# A helical minibinder on a VapC family toxin

The binder covered a patch of a type II toxin-antitoxin system VapC family toxin from Geminicoccus. On this surface, aromatic and aliphatic side chains lay among exposed loop backbone, with arginines on one flank and a glutamate on the other. The starting design, a 68-residue minibinder, laid its fourth helix across the patch, while helices 1 and 3 reached the edges.

Target sequence: MIPEMQRFLLDTNIVVRWLYQPERIPLDIQDRLRRSVTAPMFSAVTPYELTLKSNIGKLGLDVADLLERLASYGFMELPVRAVHAVEAGRLPLFHRDPFDRLLVAQARIEDCILVTTDTQLAAFDVTVHHVPR

Starting binder: DEERLVREQARELRERFGNSPLLRRYRLESLDDFRRAAADFSERSRRSSSAEVFSILWHLRQALERIE

Predicted starting complex, target first:
Amino acid sequence: MIPEMQRFLLDTNIVVRWLYQPERIPLDIQDRLRRSVTAPMFSAVTPYELTLKSNIGKLGLDVADLLERLASYGFMELPVRAVHAVEAGRLPLFHRDPFDRLLVAQARIEDCILVTTDTQLAAFDVTVHHVPR
Amino acid sequence: DEERLVREQARELRERFGNSPLLRRYRLESLDDFRRAAADFSERSRRSSSAEVFSILWHLRQALERIE
Repeated sequence: MIPEMQRFLLDTNIVVRWLYQPERIPLDIQDRLRRSVTAPMFSAVTPYELTLKSNIGKLGLDVADLLERLASYGFMELPVRAVHAVEAGRLPLFHRDPFDRLLVAQARIEDCILVTTDTQLAAFDVTVHHVPR
Repeated sequence: DEERLVREQARELRERFGNSPLLRRYRLESLDDFRRAAADFSERSRRSSSAEVFSILWHLRQALERIE
């Protein structure tokens, strides 16, 4: 039961890769996500990060279309709650990206495996599945 | 063979979700049955926060990708 209850939280770039560039996710990680009994999750942080990057001209992505695709695939949204925000603020300061800190905090509190390209996030005492850049 | 893939995917879904009342009402005997179920669960997910609904939809989409 415990192995079948593994819950996966995808960081923002993994969400984007799954939808538009799945070949950039290793096949073994793709297989683990596809075989997961529970739907993989994306954080409410992800649409915030993507919308912000689009507004400042760093990204030409239609966030509304992305959210529709996630819903139609069955990805589950993980809402951000105050407990996540407090934990994110308490994390050690060696990694300062607020989006990554919130994702780590959510993964720790919700007992999720965080799927990410950033190997440094494992230093936050969170279970990480690493995707090469 | 589409027919064999349909049977294999239906068996896998039943194994994962066993006696779920949400899935049990679907026959899953054809590609069109899978398409109909996926459409129904997609609509259902818009009104639901149930992890079971999202998980069933996730696996219906995986099945369709393997059959199609």

All structures and binding outcomes here were computed, and none was measured. Each mutant was built from, and compared with, the best design so far, called the parent sequence. Replaced residues always belong to the binder, and the residues they touch belong to the target.

## The edges near Glu68 and Arg35

The first mutant had arginine in place of Ser42, a helix 3 residue that only grazed Ser72. In the predictions this seemed to help binding greatly, and the mutant became the parent sequence. Arg42 formed a salt bridge with Glu68 and packed against Ala71 and Ser72. Its long, positive side chain probably reached surface that serine could not.

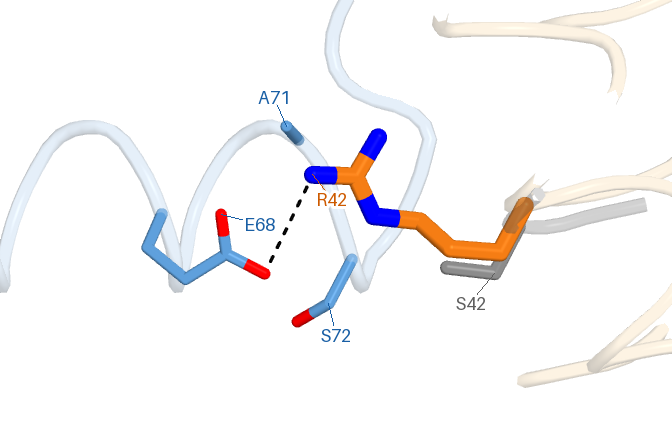
Arginine (orange) in place of Ser42 (gray), with the target's Glu68, Ala71 and Ser72 in blue. Only one of the repeated predictions is pictured each time, with dashes for its possible hydrogen bonds; a bond that most other predictions lack is treated as absent in the text.

The next mutant combined leucine in place of Arg16, which brushed Arg35 from helix 1, with histidine in place of Phe54, which lay on Gly74, Phe75 and Met76 from helix 4. Predicted binding was better than that of the parent sequence, and both replacements were carried forward. Leu16 packed on Pro3, while His54 retained Gly74 and Met76. Removing a positive charge near the target's arginines may have helped, but neither replacement was tested alone.

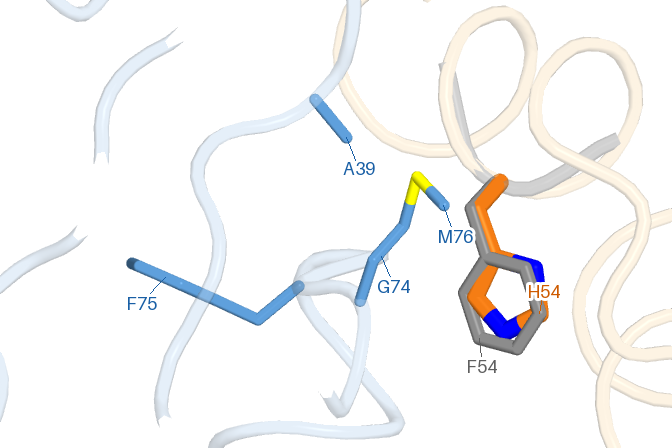
Histidine in place of Phe54, with the target's Ala39, Gly74, Phe75 and Met76.

## Helix 4 and the surface around Tyr73

Methionine in place of Arg61 removed a side chain that packed on Ser72 and Tyr73 and hydrogen-bonded to the Ser72 backbone. Modelled binding was essentially unaffected, and the parent sequence stood. Met61 kept only the Tyr73 contact, and the binder's Arg42 lost its salt bridge. Apparently neither polar interaction was indispensable.

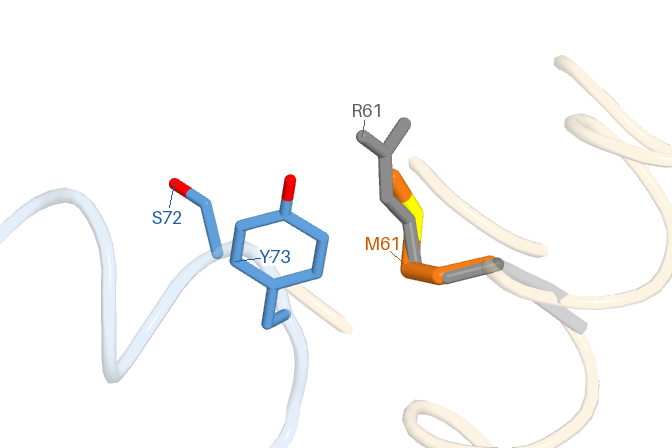
Methionine in place of Arg61, with the target's Ser72 and Tyr73.

The same methionine was then joined by proline in place of Ala51, which rested on Met76, and phenylalanine in place of Trp58. The tryptophan filled a pocket lined by Trp18, Leu33, Arg34, Ala39, Pro40, Tyr73 and Phe75, and hydrogen-bonded to the Leu33 backbone. The combination seemed not to matter for predicted binding and was set aside. Pro51 still touched Met76, and Phe58 kept most of the pocket contacts without the hydrogen bond, suggesting that a smaller ring could serve.

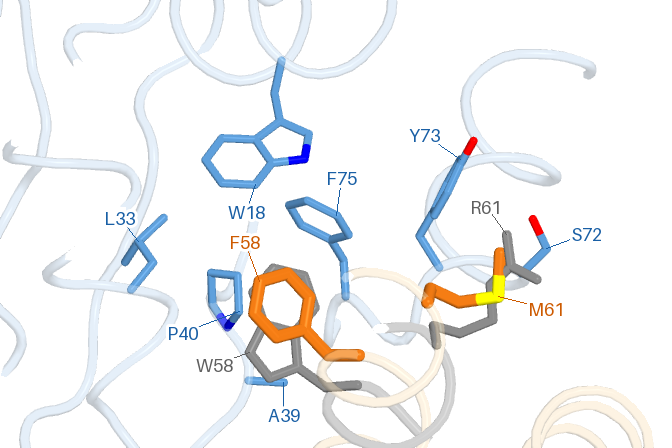
Phenylalanine in place of Trp58 and methionine in place of Arg61, with target residues including Trp18, Leu33 and Tyr73.

Another mutant carried lysine in place of Leu16, glutamine in place of Phe17 and glutamate in place of Arg61. The old residues had, respectively, packed on Pro3, skimmed Val37, and engaged Ser72 and Tyr73. Computed binding was far worse than that of the parent sequence. Lys16 lost Pro3 and lay near Arg34 and Arg35, Gln17 hydrogen-bonded to the Val37 backbone, and Glu61 kept only Tyr73. The binder's Arg42 again lost its salt bridge. Charge repulsion at position 16 was a plausible cause, though the blame could not be divided.

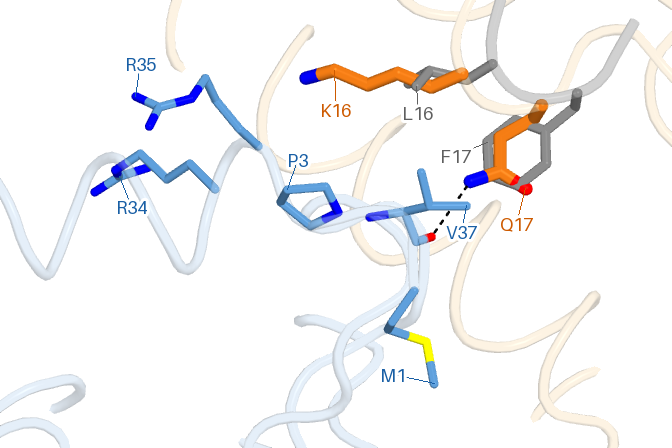
Lysine in place of Leu16 and glutamine in place of Phe17, with the target's Met1, Pro3, Arg34, Arg35 and Val37.

Proline in place of Ala51 and phenylalanine in place of Trp58 were next combined with glutamate in place of Arg66, which had only fleeting contact with Met1 and Arg34. Binding was predicted to be about unchanged, so nothing was kept. Glu66 made a salt bridge with Arg34, while the binder's Gln62 lost its hold on that residue. The new ion pair may simply have substituted for the old contacts.

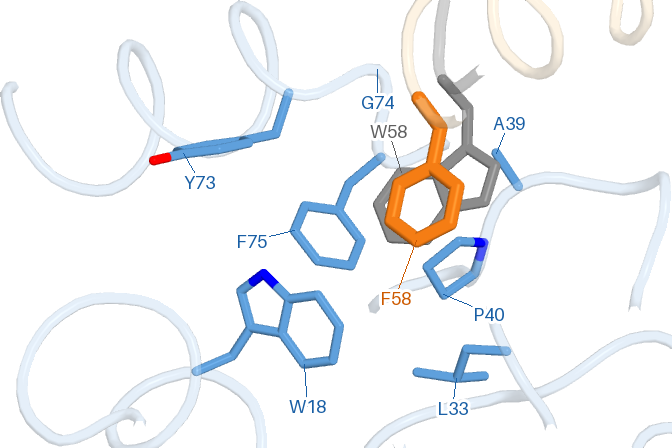
Phenylalanine in place of Trp58, with target residues including Trp18, Pro40 and Phe75.

Alanine in place of Leu57 shortened a side chain that packed on Tyr73 and Gly74. The model indicated that this hurt binding severely. Ala57 hardly reached either residue, and new hydrogen bonds from the binder's His54 and Arg61 did not compensate. Glycine leaves the target's backbone uncovered here, and leucine probably supplied the nonpolar bulk to cover it.

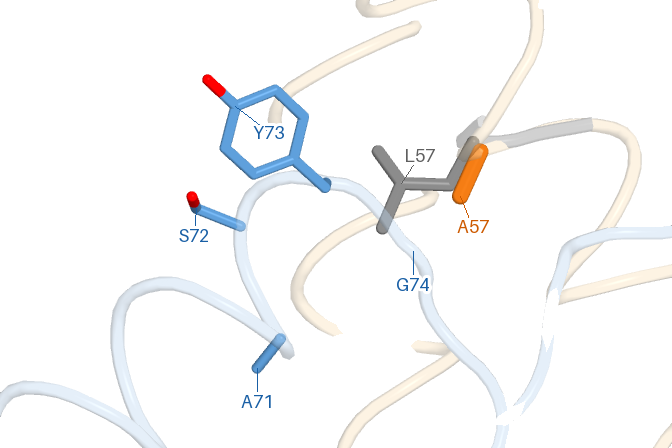
Alanine in place of Leu57, with the target's Ala71, Ser72, Tyr73 and Gly74.

Farther along the helix came isoleucine in place of Glu65, which in the parent sequence only brushed Tyr73. Expected binding was worse than before. Ile65 touched Tyr73 just as lightly, and the binder's Gln62 lost its hydrogen bond to the Arg34 backbone. That bond also vanished in mutants that fared no worse, so the contacts did not explain the decline.

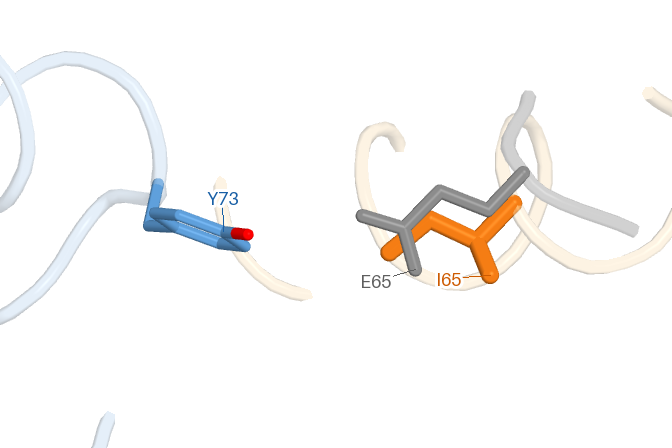
Isoleucine in place of Glu65, with the target's Tyr73.

Phenylalanine in place of Trp58, the pocket residue, was then examined alone. Predicted binding was about the same, and tryptophan stayed. Phe58 packed on Trp18, Leu33, Ala39, Pro40, Gly74 and Phe75, giving up Arg34, Tyr73 and the hydrogen bond to Leu33. The binder's His59 and Arg66 now touched Arg34, as its Gln62 let go. Nonpolar filling of the pocket therefore appeared to matter more than the indole's hydrogen bond.

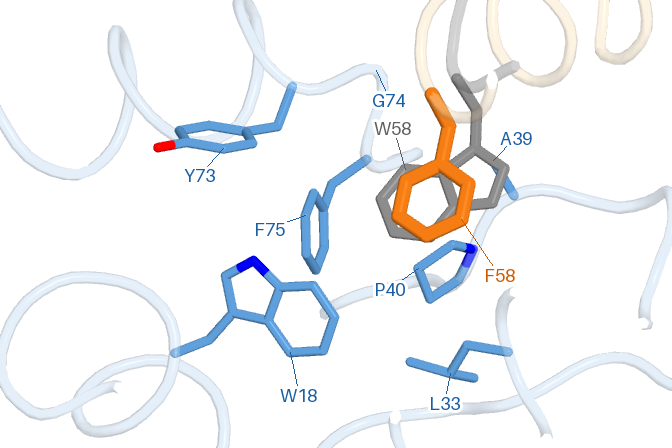
Phenylalanine in place of Trp58, with target residues including Leu33, Ala39 and Gly74.

## Helix 3 and the rim of the patch

Aspartate in place of Ser45 put a charge on helix 3 where the serine had just skimmed Ala71. In the model this seemed to hurt binding. Asp45 made no lasting contact, and the binder's Arg42 stopped packing on Ser72. A carboxylate may have been unwelcome on the flank bearing the target's Glu68.

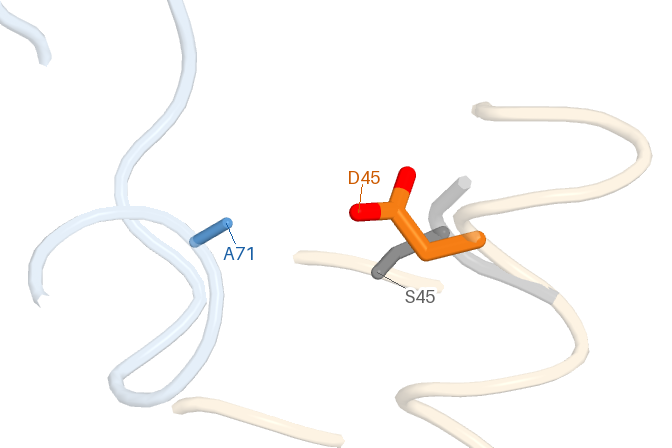
Aspartate in place of Ser45, with the target's Ala71.

The following mutant had alanine in place of Phe17, glutamate in place of Arg42 and asparagine in place of Leu57. The phenylalanine had grazed Val37, the arginine had engaged Glu68, Ala71 and Ser72, and the leucine had covered Tyr73 and Gly74. Predicted binding fell far below that of the parent sequence. Ala17 had no stable contact, Glu42 only brushed Ser72, and Asn57 scarcely met Gly74. The losses agreed with the earlier single replacements at 42 and 57, although their shares could not be separated.

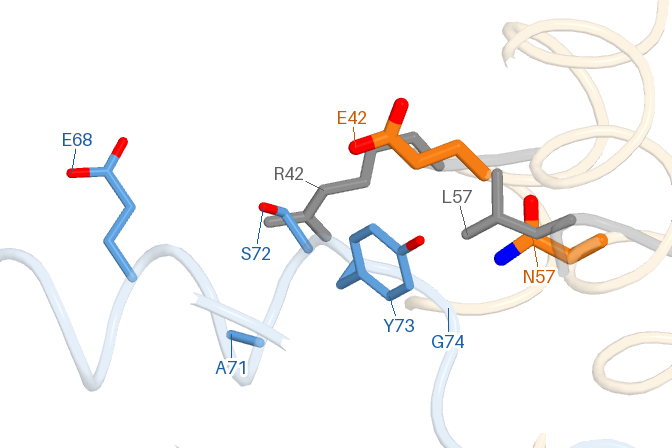
Glutamate in place of Arg42 and asparagine in place of Leu57, with the target's Glu68, Ala71, Ser72, Tyr73 and Gly74.

Histidine in place of Ser49 altered a loop residue that lightly touched Met76. Computed binding was effectively unaffected, and the replacement was dropped. His49 found no steady partner, so this position probably lay outside the working interface.

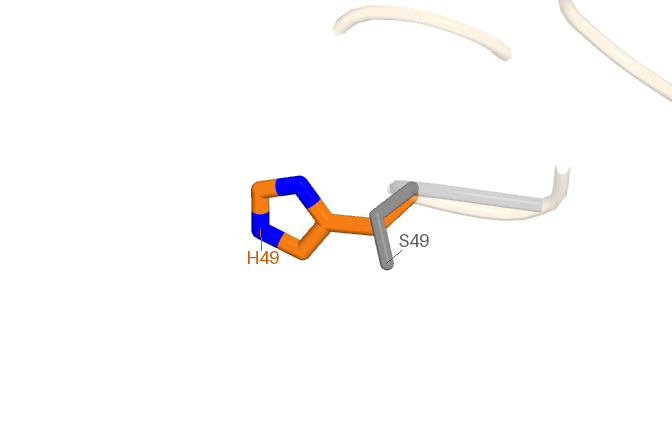
Histidine in place of Ser49, with no target residue near enough to be drawn.

Alanine in place of Glu15, a helix 1 residue without a regular target contact, was paired with phenylalanine in place of Trp58 in the pocket. The pair seemed to make no difference to modelled binding and was not retained. Ala15 only grazed Met1 and Pro3, and Phe58 sat as it had alone. The glutamate had apparently contributed little.

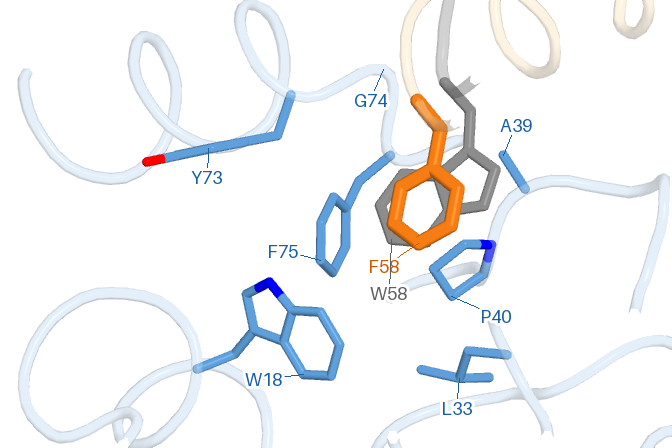
Phenylalanine in place of Trp58, with target residues including Trp18, Leu33 and Phe75.

Phenylalanine in place of Trp58 was also tried with leucine in place of Arg44, which had no steady target contact, and lysine in place of Arg46, which formed a salt bridge with Glu68. Predicted binding roughly equalled that of the parent sequence, which remained. Neither Leu44 nor Lys46 engaged the target. The binder's Arg42 still paired with Glu68, perhaps making a second bridge redundant.

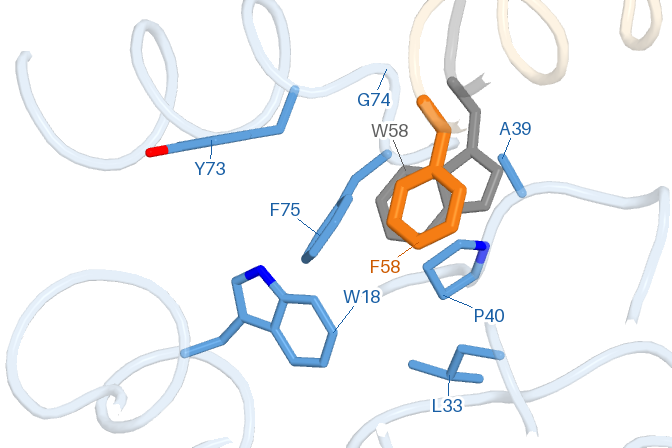
Phenylalanine in place of Trp58, with target residues including Ala39, Pro40 and Tyr73.

## The pocket and its neighbours

Phenylalanine in place of Trp58 and methionine in place of Arg61 together removed the hydrogen bonds to the backbones of Leu33 and Ser72. Binding was again computed to be about the same, and neither was adopted. Phe58 stayed in the pocket, though off Leu33, and Met61 packed on Tyr73. The binder's Arg42 traded its salt bridge for a hydrogen bond to the Ser72 backbone, which may have cushioned the loss.

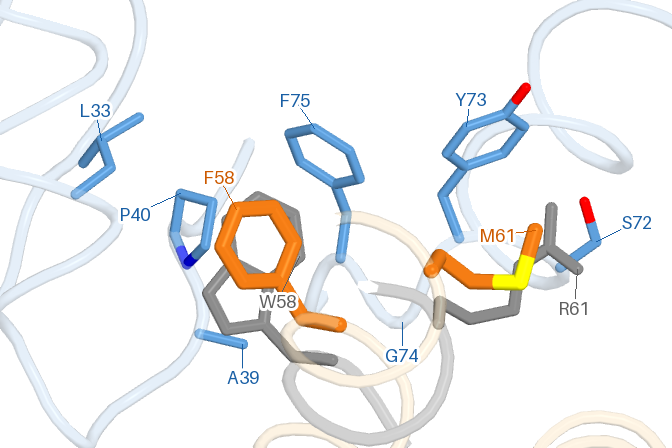
Phenylalanine in place of Trp58 and methionine in place of Arg61, with target residues including Pro40, Ser72 and Tyr73.

A further mutant joined phenylalanine in place of Trp58 with glycine in place of Ser55 and aspartate in place of Glu65. The serine had packed on Thr38 and hydrogen-bonded to the Ala39 backbone, while the glutamate had brushed Tyr73. The predictions suggested that this helped binding, and all three were kept. Gly55 only skimmed Val37, Thr38 and Ala39, Phe58 gained a backbone-to-backbone hydrogen bond with Tyr73, and Asp65 both packed on and hydrogen-bonded to Tyr73. Elsewhere, the binder's Glu12 formed a salt bridge with Arg34 and its Leu16 reached Arg35 and Val37, while its Arg46 left Glu68. Smaller side chains may have let the helix settle differently. Since phenylalanine alone had been neutral, the gain presumably needed at least one of the other two replacements.

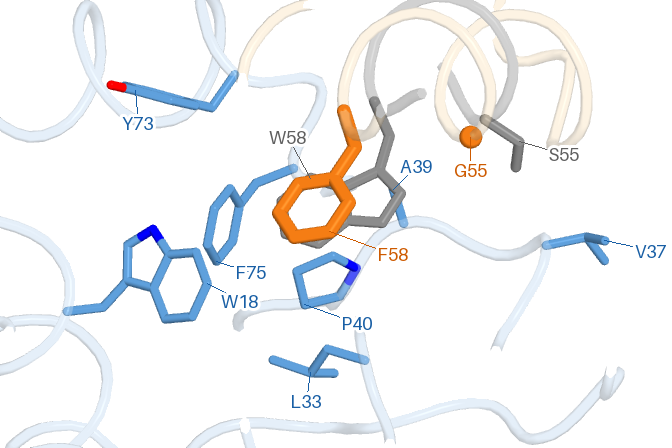
Phenylalanine in place of Trp58 and glycine in place of Ser55, with target residues including Trp18, Val37, Ala39 and Tyr73.

## The whole interface

That mutant was the best overall, with a confidently modelled interface and far better predicted binding than the start. Its new residues were Leu16, Arg42, His54, Gly55, Phe58 and Asp65.

Final binder: DEERLVREQARELRELFGNSPLLRRYRLESLDDFRRAAADFRERSRRSSSAEVHGILFHLRQALDRIE

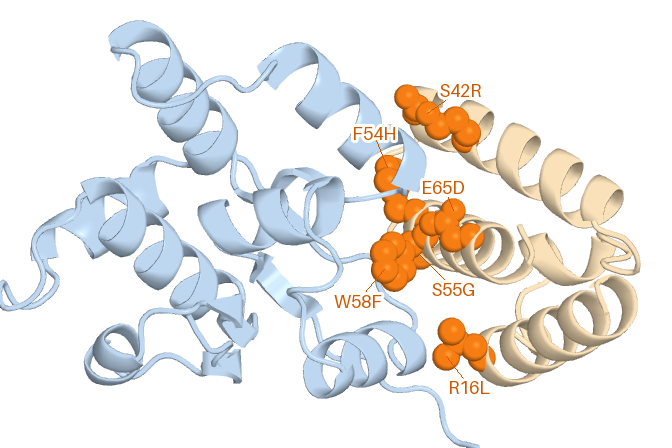
The final complex, with the target pale blue, the binder pale orange and the side chains that differ from the start as orange spheres.

The predictions favored a nonpolar centre, with leucine at binder position 57 over the target's Tyr73 and Gly74, and an aromatic ring at 58, either tryptophan or phenylalanine, in the pocket around Trp18 and Phe75. At the edge, they strongly favored arginine at 42, beside the target's Glu68, Ala71 and Ser72. Leucine at 16 with histidine at 54, and glycine at 55 with phenylalanine at 58 and aspartate at 65, were supported only as groups. Position 61 accepted arginine or methionine against the target's Tyr73.

The predictions disfavored alanine at 57, aspartate at 45 and isoleucine at 65. Less certainly, because the evidence came from combined replacements, they argued against asparagine at 57, an acid at 42 facing the target's Glu68, and a positive charge at 16 beside its Arg34 and Arg35.